Client: The target is the DUF2513 domain-containing protein from Helicobacter sp. 12S02634-8, and residues are numbered sequentially along each chain.
Target sequence: MEKEMKNIELFDRYTGLIFTELLEEFPLKKWIHIESFTKIPLVNELEHPYENKIFIGTLQWLAEEGYIKMKTPNHYGAECILTGKALALLKSKPKSIQENGKSYGEMLIEMSKIAGGEGFNAVVNAILSKIL
Starting antibody, heavy-chain variable domain then light-chain variable domain: VH: EVQLQQSGPELVQPGASVKISCKTSGYTSTDIIFHWVKQSHGKSLEWIGGIALDSGLSSYKQSFKDKATLTVDKSSSTAYMELNSLTSEDSAVYYCATNQLDYWGQGTLVTVSA VL: DILLTQSPAILSVSPGERVSFSCRASQSVLTRLHWFQQRINGSPRLLIEYATTRASGIPSRFSGSGSGTDFTLTINSVESEDIADYYCQQVDVHGQTFGSGTKLEIK

Predicted starting complex, target first:
């Protein structure tokens, strides 16, 4: 419990960041650029480093589970949009987190602005408990 | 022009609580994040936590979750930090800052008397 | 938490000299490292953000470099008004951390 697996920590973080980015642009489709999220430049055009592989896997999983629609990706990213399933989730209001009239999506966007705090991860974990 | 004005110095007894204010002026929107930073004598800066003016939602460094409580008053564009159960280790200058820490208040000295 | 180690603790230089401040992170922070100045009795002041970008109003004699774990703040020609403490800061999902600081003295 003290040390979470690195792959799961990355998946949680990337899910939150992807939802935040797509929600801010919804209903416009958004090009999701892998490097912008992982902050790791490509070493060569044929191979992604570990963090980028987890990010790609996160996108694929979210698409397969019906939370995003993703156009054919290339090596650098993919055009994405939230599905109605994801939007309904992000517009819903938490019961177990402080009742302030904010939806999960609104809380996620605001907490993304307080870098380094536990608030962003707490909102992501609450969202993921609804998904998983 | 953005300015942050903090409340004046506090001299308090151990076990008491103190509430520090930070009022902004010069912002054209309420999309403001307030941050609080502690600076103990002879030590570096420590980030305590942050709070969004619009929503009142807050986020804390783990070590400060039981020590500090952050609140805001949206109508006056003022942030507050309350420190509870004060000990001599809480004696410090406390700063507020906004957004990416690009504007800072003048600091508030809190002295916990022995 | 990511530890930021600043060295040396004190720099003592003559006016007009070039000076460099070192900040080392215990793990990579990419370019998410910022520099602050704090004059005696003053509040911290943002100097450099994202390792290399001068904040608004900061004189061109200040510059930053580095990425990953090793970062440097440089003053090309030190002026008497530069007497201050200098701190590096990193921000990530787990917290915000300031370095221990380096005091600049003018001989």
């Amino acid at each position: 419990m003290e040390k979470e697996m690195k792959n799961i920590e990355l998946f949680d973080r990337y899910t939150g960041l992807i939802f935040t980015e797509l929600l801010e642009e919804f209903p416009l489709k958004k090009w999701i650029h892998i490097e912008s999220f992982t902050k790791i430049p490509l070493v060569n055009e044929l191979e992604h480093p570990y963090e980028n592989k987890i990010f790609i896997g996160t996108l694929q999983w979210l698409a397969e589970e019906g939370y995003i629609k993703m156009k054919t990706p290339n090596h650098y990213g993919a055009e994405c949009i939230l599905t109605g399933k994801a939007l309904a989730l992000l517009k819903s209001k938490p019961k177990s987190i402080q009742e302030n009239g904010k939806s999960y999506g609104e809380m996620l966007i605001e907490m993304s602005k307080i870098a380094g705090g536990e608030g962003f991860n707490a909102v992501v974990n609450a969202i993921l408990s609804k998904i998983l | 022009e953005v300015q942050l004005q903090q409340s004046g110095p506090e001299l308090v007894q151990p076990g008491a609580s103190v509430k520090i204010s930070c009022k902004t002026s010069g912002y054209t929107s309420t999309d403001i994040i307030f941050h609080w930073v502690k600076q103990s004598h002879g030590k570096s800066l420590e980030w305590i936590g942050g709070i969004a003016l619009d929503s009142g939602l807050s986020s804390y460094k783990q070590s400060f979750k039981d020590k500090a409580t952050l609140t805001v008053d949206k109508s006056s564009s003022t942030a507050y930090m309350e420190l509870n159960s004060l000990t001599s280790e809480d004696s410090a200058v406390y700063y507020c800052a906004t957004n990416q820490l690009d504007y800072w208040g003048q600091g508030t000295l809190v002295t916990v008397s022995a | 938490d990511i530890l930021l180690t600043q060295s040396p603790a004190i720099l003592s230089v003559s006016p007009g000299e070039r000076v460099s401040f070192s900040c080392r992170a215990s793990q990579s922070v990419l370019t998410r490292l910022h520099w602050f100045q704090q004059r005696i009795n003053g509040s911290p002041r943002l100097l450099i953000e994202y390792a290399t970008t001068r904040a608004s109003g900061i004189p061109s004699r200040f510059s930053g470099s580095g990425s990953g774990t090793d970062f440097t703040l440089t003053i090309n020609s030190v002026e008497s008004e530069d007497i201050a403490d200098y701190y590096c800061q990193q921000v990530d999902v787990h917290g915000q951390t300031f370095g221990s600081g380096t005091k600049l003295e003018i001989k």

Consultant: Every structure and every verdict on binding here is computed; none of it has been measured in the laboratory.

Client: In the computational model, does light-chain Val93Tyr + Gln96Ile tighten or loosen the complex with the target?

Consultant: It loosens the predicted complex a great deal, so the starting design remains the running best. Both residues sit in CDR-L3. Val93 lies near target Arg13, Gly116 and Gly117, while the Gln96 side chain hydrogen-bonds to the backbone of target Ala115 and rests against it. The mutant has no reliable modelled pose, so its new contacts can't be read. Ile96 cannot make that side-chain hydrogen bond, which may contribute, but the two mutations are not separated.

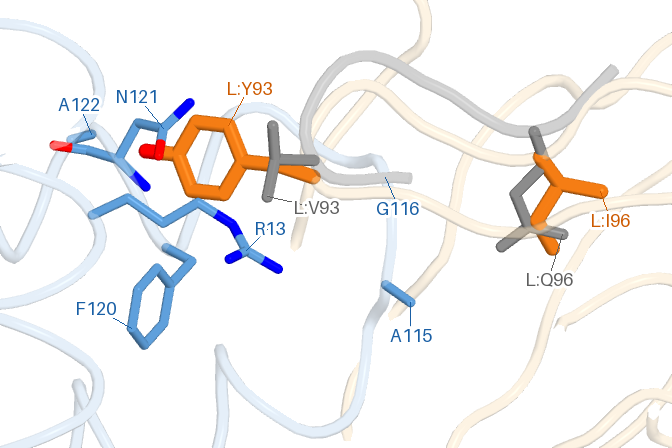
Light-chain Val93Tyr + Gln96Ile laid onto the earlier design's pose, old side chains gray and new ones orange, with target Arg13, Ala115, Gly116, Phe120, Asn121 and Ala122 in blue. Dashes in these pictures mark polar contacts in a single prediction; the discussion ignores those that don't recur across predictions.

Client: Kindly let me know what you would expect heavy-chain Gly50Met to do to the strength of binding, if anything.

Consultant: Probably weaken it greatly, by the prediction; the starting design stays in place. Gly50, in CDR-H2, has no side chain and only just reaches target Ile114. Met is greasy enough for Ile114, but it is far larger than Gly, and I infer that there is no room for it. The model doesn't settle on a trustworthy placement.

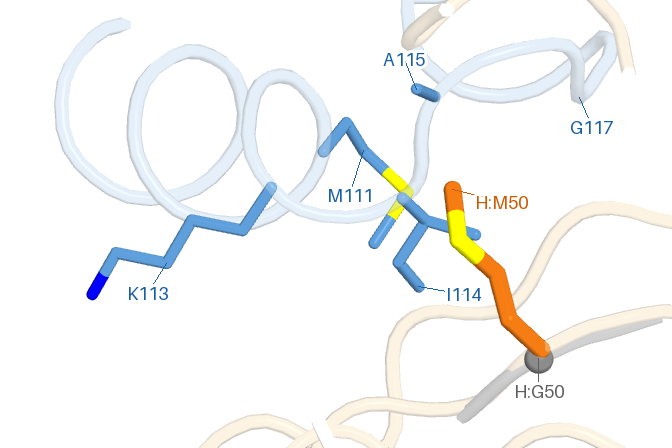
Heavy-chain Gly50Met laid onto the earlier design's pose, with target Met111, Lys113, Ile114, Ala115 and Gly117.

Client: True or false: with heavy-chain Ile33Leu + Leu57Ile, the binder no longer binds the target as well as the running best.

Consultant: True; it is predicted to bind much less well, and the starting design is kept. Ile33, in CDR-H1, packs against target Lys113 and Ile114; Leu57, in CDR-H2, packs against target Met107 and Met111. Both swaps keep a greasy side chain of the same size, so general chemistry doesn't explain so large a drop. With no dependable pose and two mutations together, neither can be blamed.

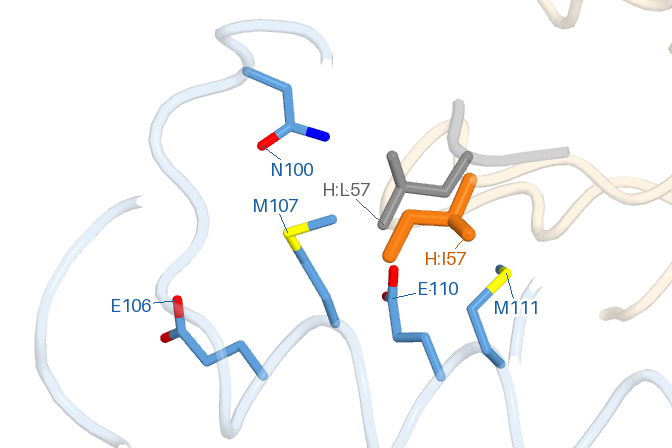
Heavy-chain Leu57Ile laid onto the earlier design's pose, with target Asn100, Glu106, Met107, Glu110 and Met111.

Client: In the computational model, does light-chain Arg32Glu tighten or loosen the complex?

Consultant: It tightens the modelled complex by a large margin and becomes the running best. In CDR-L1, Arg32 sits loosely beside target Lys39, positive next to positive. Glu32 forms a salt bridge with that lysine, and the reversal of charge is the likely reason for the gain. Nearby, light-chain Ser28 now hydrogen-bonds to the backbone of Lys39 and light-chain Leu30 packs on target Glu35. Heavy-chain Ser59 also gains a hydrogen bond to the backbone of target Gly116.

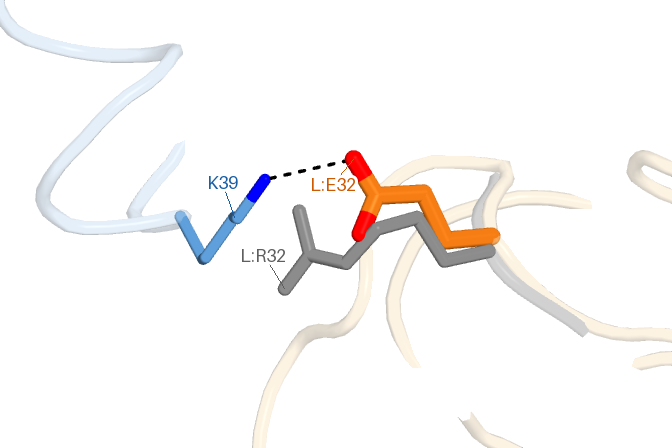
Light-chain Arg32Glu, with the old binder laid onto the new pose, and target Lys39.

Client: Kindly let me know what light-chain Asp92Glu + Gly95Glu, added to that, would do to the strength of binding.

Consultant: Probably weaken it severely, according to the model, so the Glu32 design stands. In CDR-L3, Asp92 shares a backbone-to-backbone hydrogen bond with target Gly116, and Gly95 sits close to target Ala115, Gly116 and Gly117. The mutant's pose is too uncertain to show what replaces these contacts. Putting a bulky, charged side chain where Gly95 was is a plausible cause, though Asp92Glu is not ruled out.

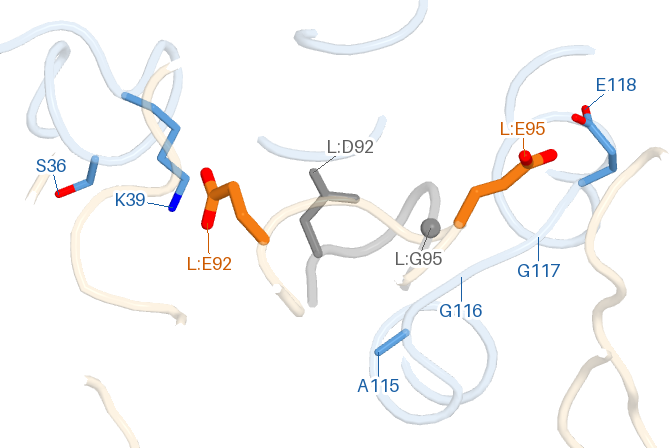
Light-chain Asp92Glu + Gly95Glu laid onto the earlier design's pose, with target Ser36, Lys39, Ala115, Gly116, Gly117 and Glu118.

Client: True or false: with heavy-chain Leu57Phe + light-chain Glu32Arg, the binder no longer binds as well as the running best.

Consultant: True; the prediction is much weaker binding, and the running best is unchanged. Leu57 now packs among target Gln98, Asn100, Met107, Glu110 and Met111, while Glu32 holds its salt bridge with target Lys39. Returning to Arg puts like charges together again, which fits the loss. The larger Phe57 may also hurt, but this pair can't show how much, and the pose is unreliable.

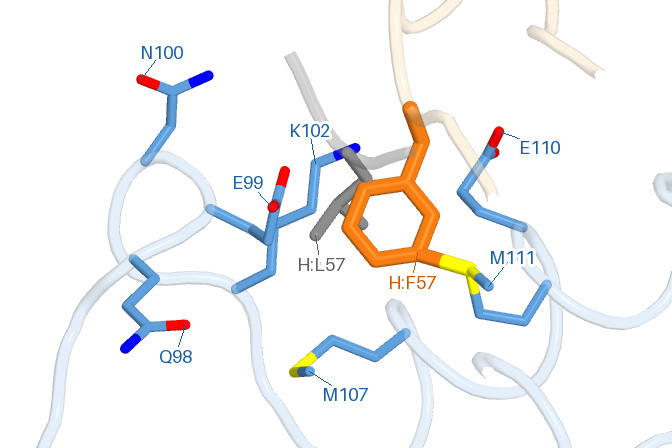
Heavy-chain Leu57Phe, with target Gln98, Glu99, Asn100, Lys102, Met107, Glu110 and Met111.

Client: In the computational model, does heavy-chain Ser59Trp + light-chain Val93Gln tighten or loosen the complex?

Consultant: It loosens the modelled complex badly, and the Glu32 design is retained. Ser59, in CDR-H2, packs on target Ile114 and its side chain hydrogen-bonds to the backbone of Gly116, Glu118 and Gly119. Val93 packs on target Leu17, Ser112 and Phe120. The proposed changes put a very large side chain at the first site and a polar one at the second, greasy site. Either could be responsible; no confident structure helps to decide.

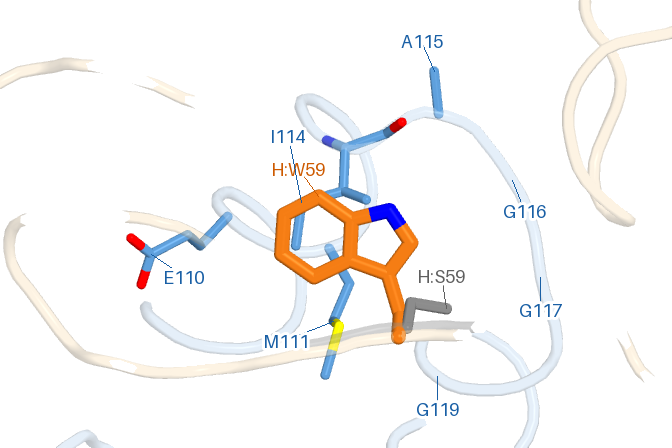
Heavy-chain Ser59Trp laid onto the earlier design's pose, with target Glu110, Met111, Ile114, Ala115, Gly116, Gly117 and Gly119.

Client: Kindly let me know what you would expect heavy-chain Gly56Glu + light-chain Val29Ile to do to the strength of binding.

Consultant: Probably strengthen it, by the model's estimate, and this mutant becomes the running best. The contacts don't say why. In CDR-H2, Gly56 only grazes target Gln98, and Glu56 makes no lasting contact. In CDR-L1, Val29 touches nothing on the target, and Ile29 merely comes near Lys39. Elsewhere, light-chain His94 begins to pack on target Leu17, while light-chain Val91 loses its packing on Ala115. The credit can't be divided between the two mutations.

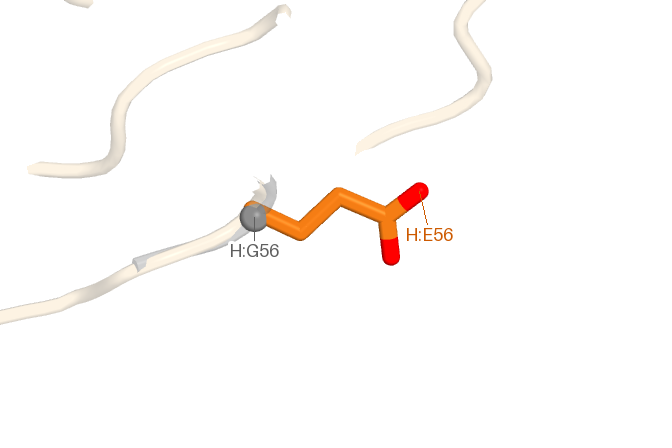
Heavy-chain Gly56Glu, with no target residue close enough to be drawn.

Client: True or false: with heavy-chain Leu57Gly, the binder no longer binds as well as the running best.

Consultant: True; it is predicted to bind less well, so Leu57 stays. Leu57 packs on target Met107, Glu110 and Met111. Gly57 has no side chain to fill that space and only skims Glu110, Met111 and Ile114. Lost greasy contact is the likely reason, and heavy-chain Ser55 packing on target Lys102 does not make up for it.

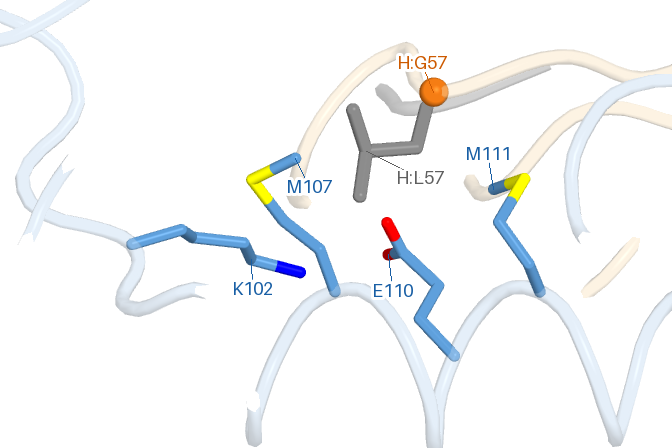
Heavy-chain Leu57Gly, with target Lys102, Met107, Glu110 and Met111.

Client: In the computational model, does light-chain His94Phe tighten or loosen the complex?

Consultant: It tightens the predicted complex, and the mutant is the new running best. His94, in CDR-L3, packs on target Arg13, Leu17 and Phe120 and hydrogen-bonds to Asn121. Phe94 gives up that hydrogen bond but keeps all the packing; a greasier aromatic ring probably suits Leu17 and Phe120 better. Heavy-chain Lys65 also regains a salt bridge with target Glu118, though heavy-chain Trp47 no longer packs on Gly117.

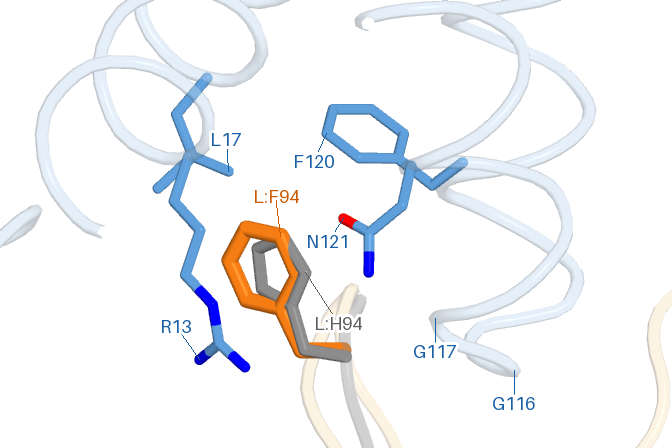
Light-chain His94Phe, with target Arg13, Leu17, Gly116, Gly117, Phe120 and Asn121.

Client: Kindly let me know what heavy-chain Ala52Pro would do to the strength of binding.

Consultant: Probably weaken it greatly, on the model's evidence, so Ala52 is kept. In CDR-H2, Ala52 packs on target Glu110; Pro52 packs on Ile114 instead. Light-chain Val93 loses its backbone hydrogen bond with Gly117, and light-chain Gln96 loses its packing on Ala115. Other contacts are gained, including heavy-chain Trp47 on Gly117, so the tally alone doesn't account for such a large drop. Proline's rigidity may disturb the loop.

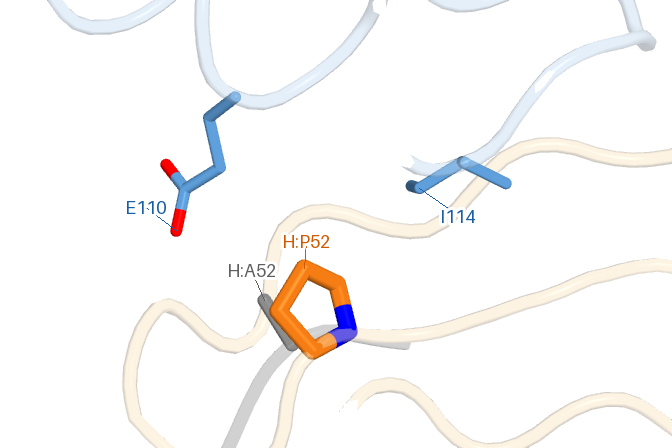
Heavy-chain Ala52Pro, with target Glu110 and Ile114.

Client: True or false: with light-chain Gly95Ile, the binder no longer binds as well as the running best.

Consultant: True; the predicted binding is much poorer, and Gly95 remains. It lies right beside target Ala115, Gly116 and Gly117. Ile95 is uncharged, so charge cannot be the trouble here; added bulk is the likelier problem. The model offers no firm pose to confirm it.

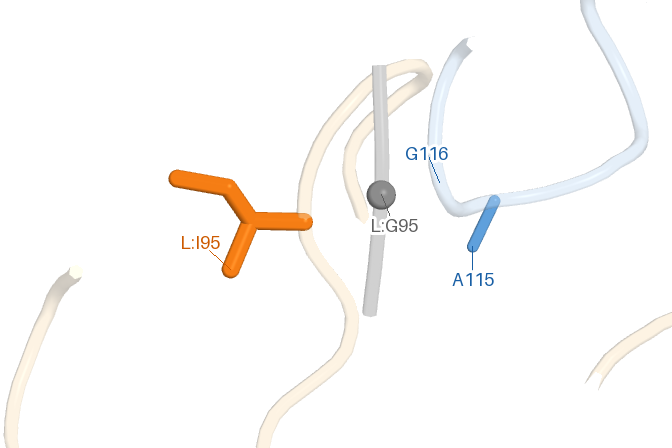
Light-chain Gly95Ile, with target Ala115 and Gly116.

Client: In the computational model, does heavy-chain Ser59Leu tighten or loosen the complex?

Consultant: It loosens the modelled complex heavily, and Ser59 stays. In the running best, the Ser59 side chain hydrogen-bonds to target Glu118 and to the backbone of Gly119. Leu59 is larger and cannot form hydrogen bonds through its side chain, so either change could explain the loss. The mutant's own contacts are unresolved.

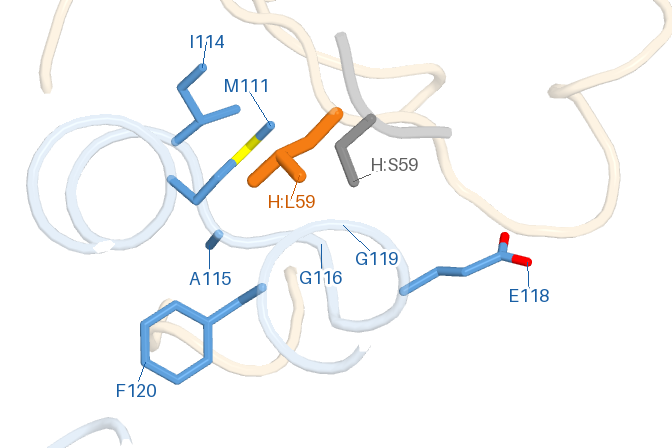
Heavy-chain Ser59Leu, with target Met111, Ile114, Ala115, Gly116, Glu118, Gly119 and Phe120.

Client: Then kindly let me know what heavy-chain Ser59Arg would do, since Arg can hydrogen-bond.

Consultant: Probably weaken it greatly too, by prediction, leaving the running best as it was. Arg59 could in principle attract the negative Glu118, yet the computed result is still poor. Size is the simplest explanation that fits Trp, Leu and Arg alike, though no variant has a dependable pose and Trp59 came with a second mutation.

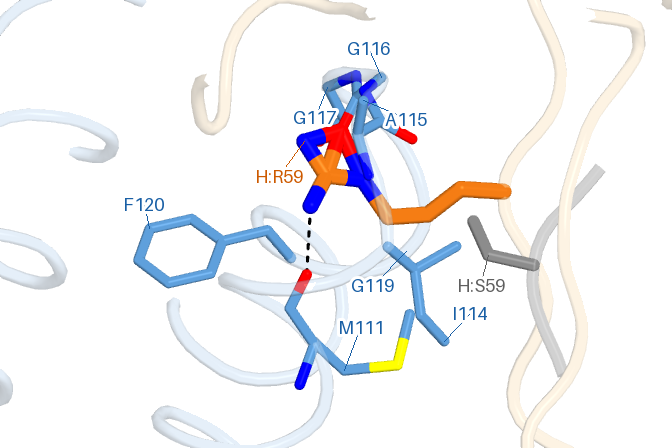
Heavy-chain Ser59Arg, with target Met111, Ile114, Ala115, Gly116, Gly117, Gly119 and Phe120.

Client: Which design is the overall best, then?

Consultant: The one carrying light-chain Arg32Glu, heavy-chain Gly56Glu, light-chain Val29Ile and light-chain His94Phe. It is predicted to bind far better than the start.
Final antibody, heavy-chain variable domain then light-chain variable domain: VH: EVQLQQSGPELVQPGASVKISCKTSGYTSTDIIFHWVKQSHGKSLEWIGGIALDSELSSYKQSFKDKATLTVDKSSSTAYMELNSLTSEDSAVYYCATNQLDYWGQGTLVTVSA VL: DILLTQSPAILSVSPGERVSFSCRASQSILTELHWFQQRINGSPRLLIEYATTRASGIPSRFSGSGSGTDFTLTINSVESEDIADYYCQQVDVFGQTFGSGTKLEIK

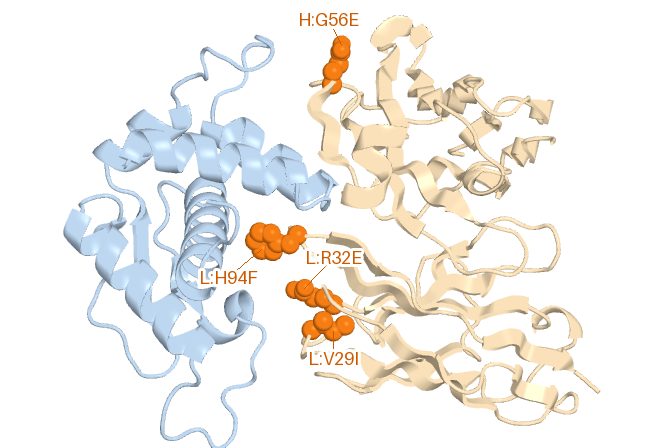
The whole final complex, target pale blue and binder pale orange, with the side chains that differ from the start as orange spheres.

Client: What does this target want from a binder?

Consultant: The predictions favor a negative side chain at light-chain 32, facing target Lys39; this is the clearest lesson. They favor a greasy aromatic at light-chain 94, against Leu17 and Phe120. At heavy-chain 57 they favor Leu, packed on Met107 and Met111: Gly alone is worse, while Ile and Phe fail only in company. Heavy-chain 59 should stay a small, polar Ser beside Glu118 and Gly119.

Avoid bulk at heavy-chain Gly50 and light-chain Gly95, and avoid Pro at heavy-chain 52. Keeping light-chain Val93 and Gln96 is the cautious choice, since their replacements were only tried alongside other mutations. The benefit of heavy-chain Glu56 with light-chain Ile29 remains unexplained, so it offers no general rule.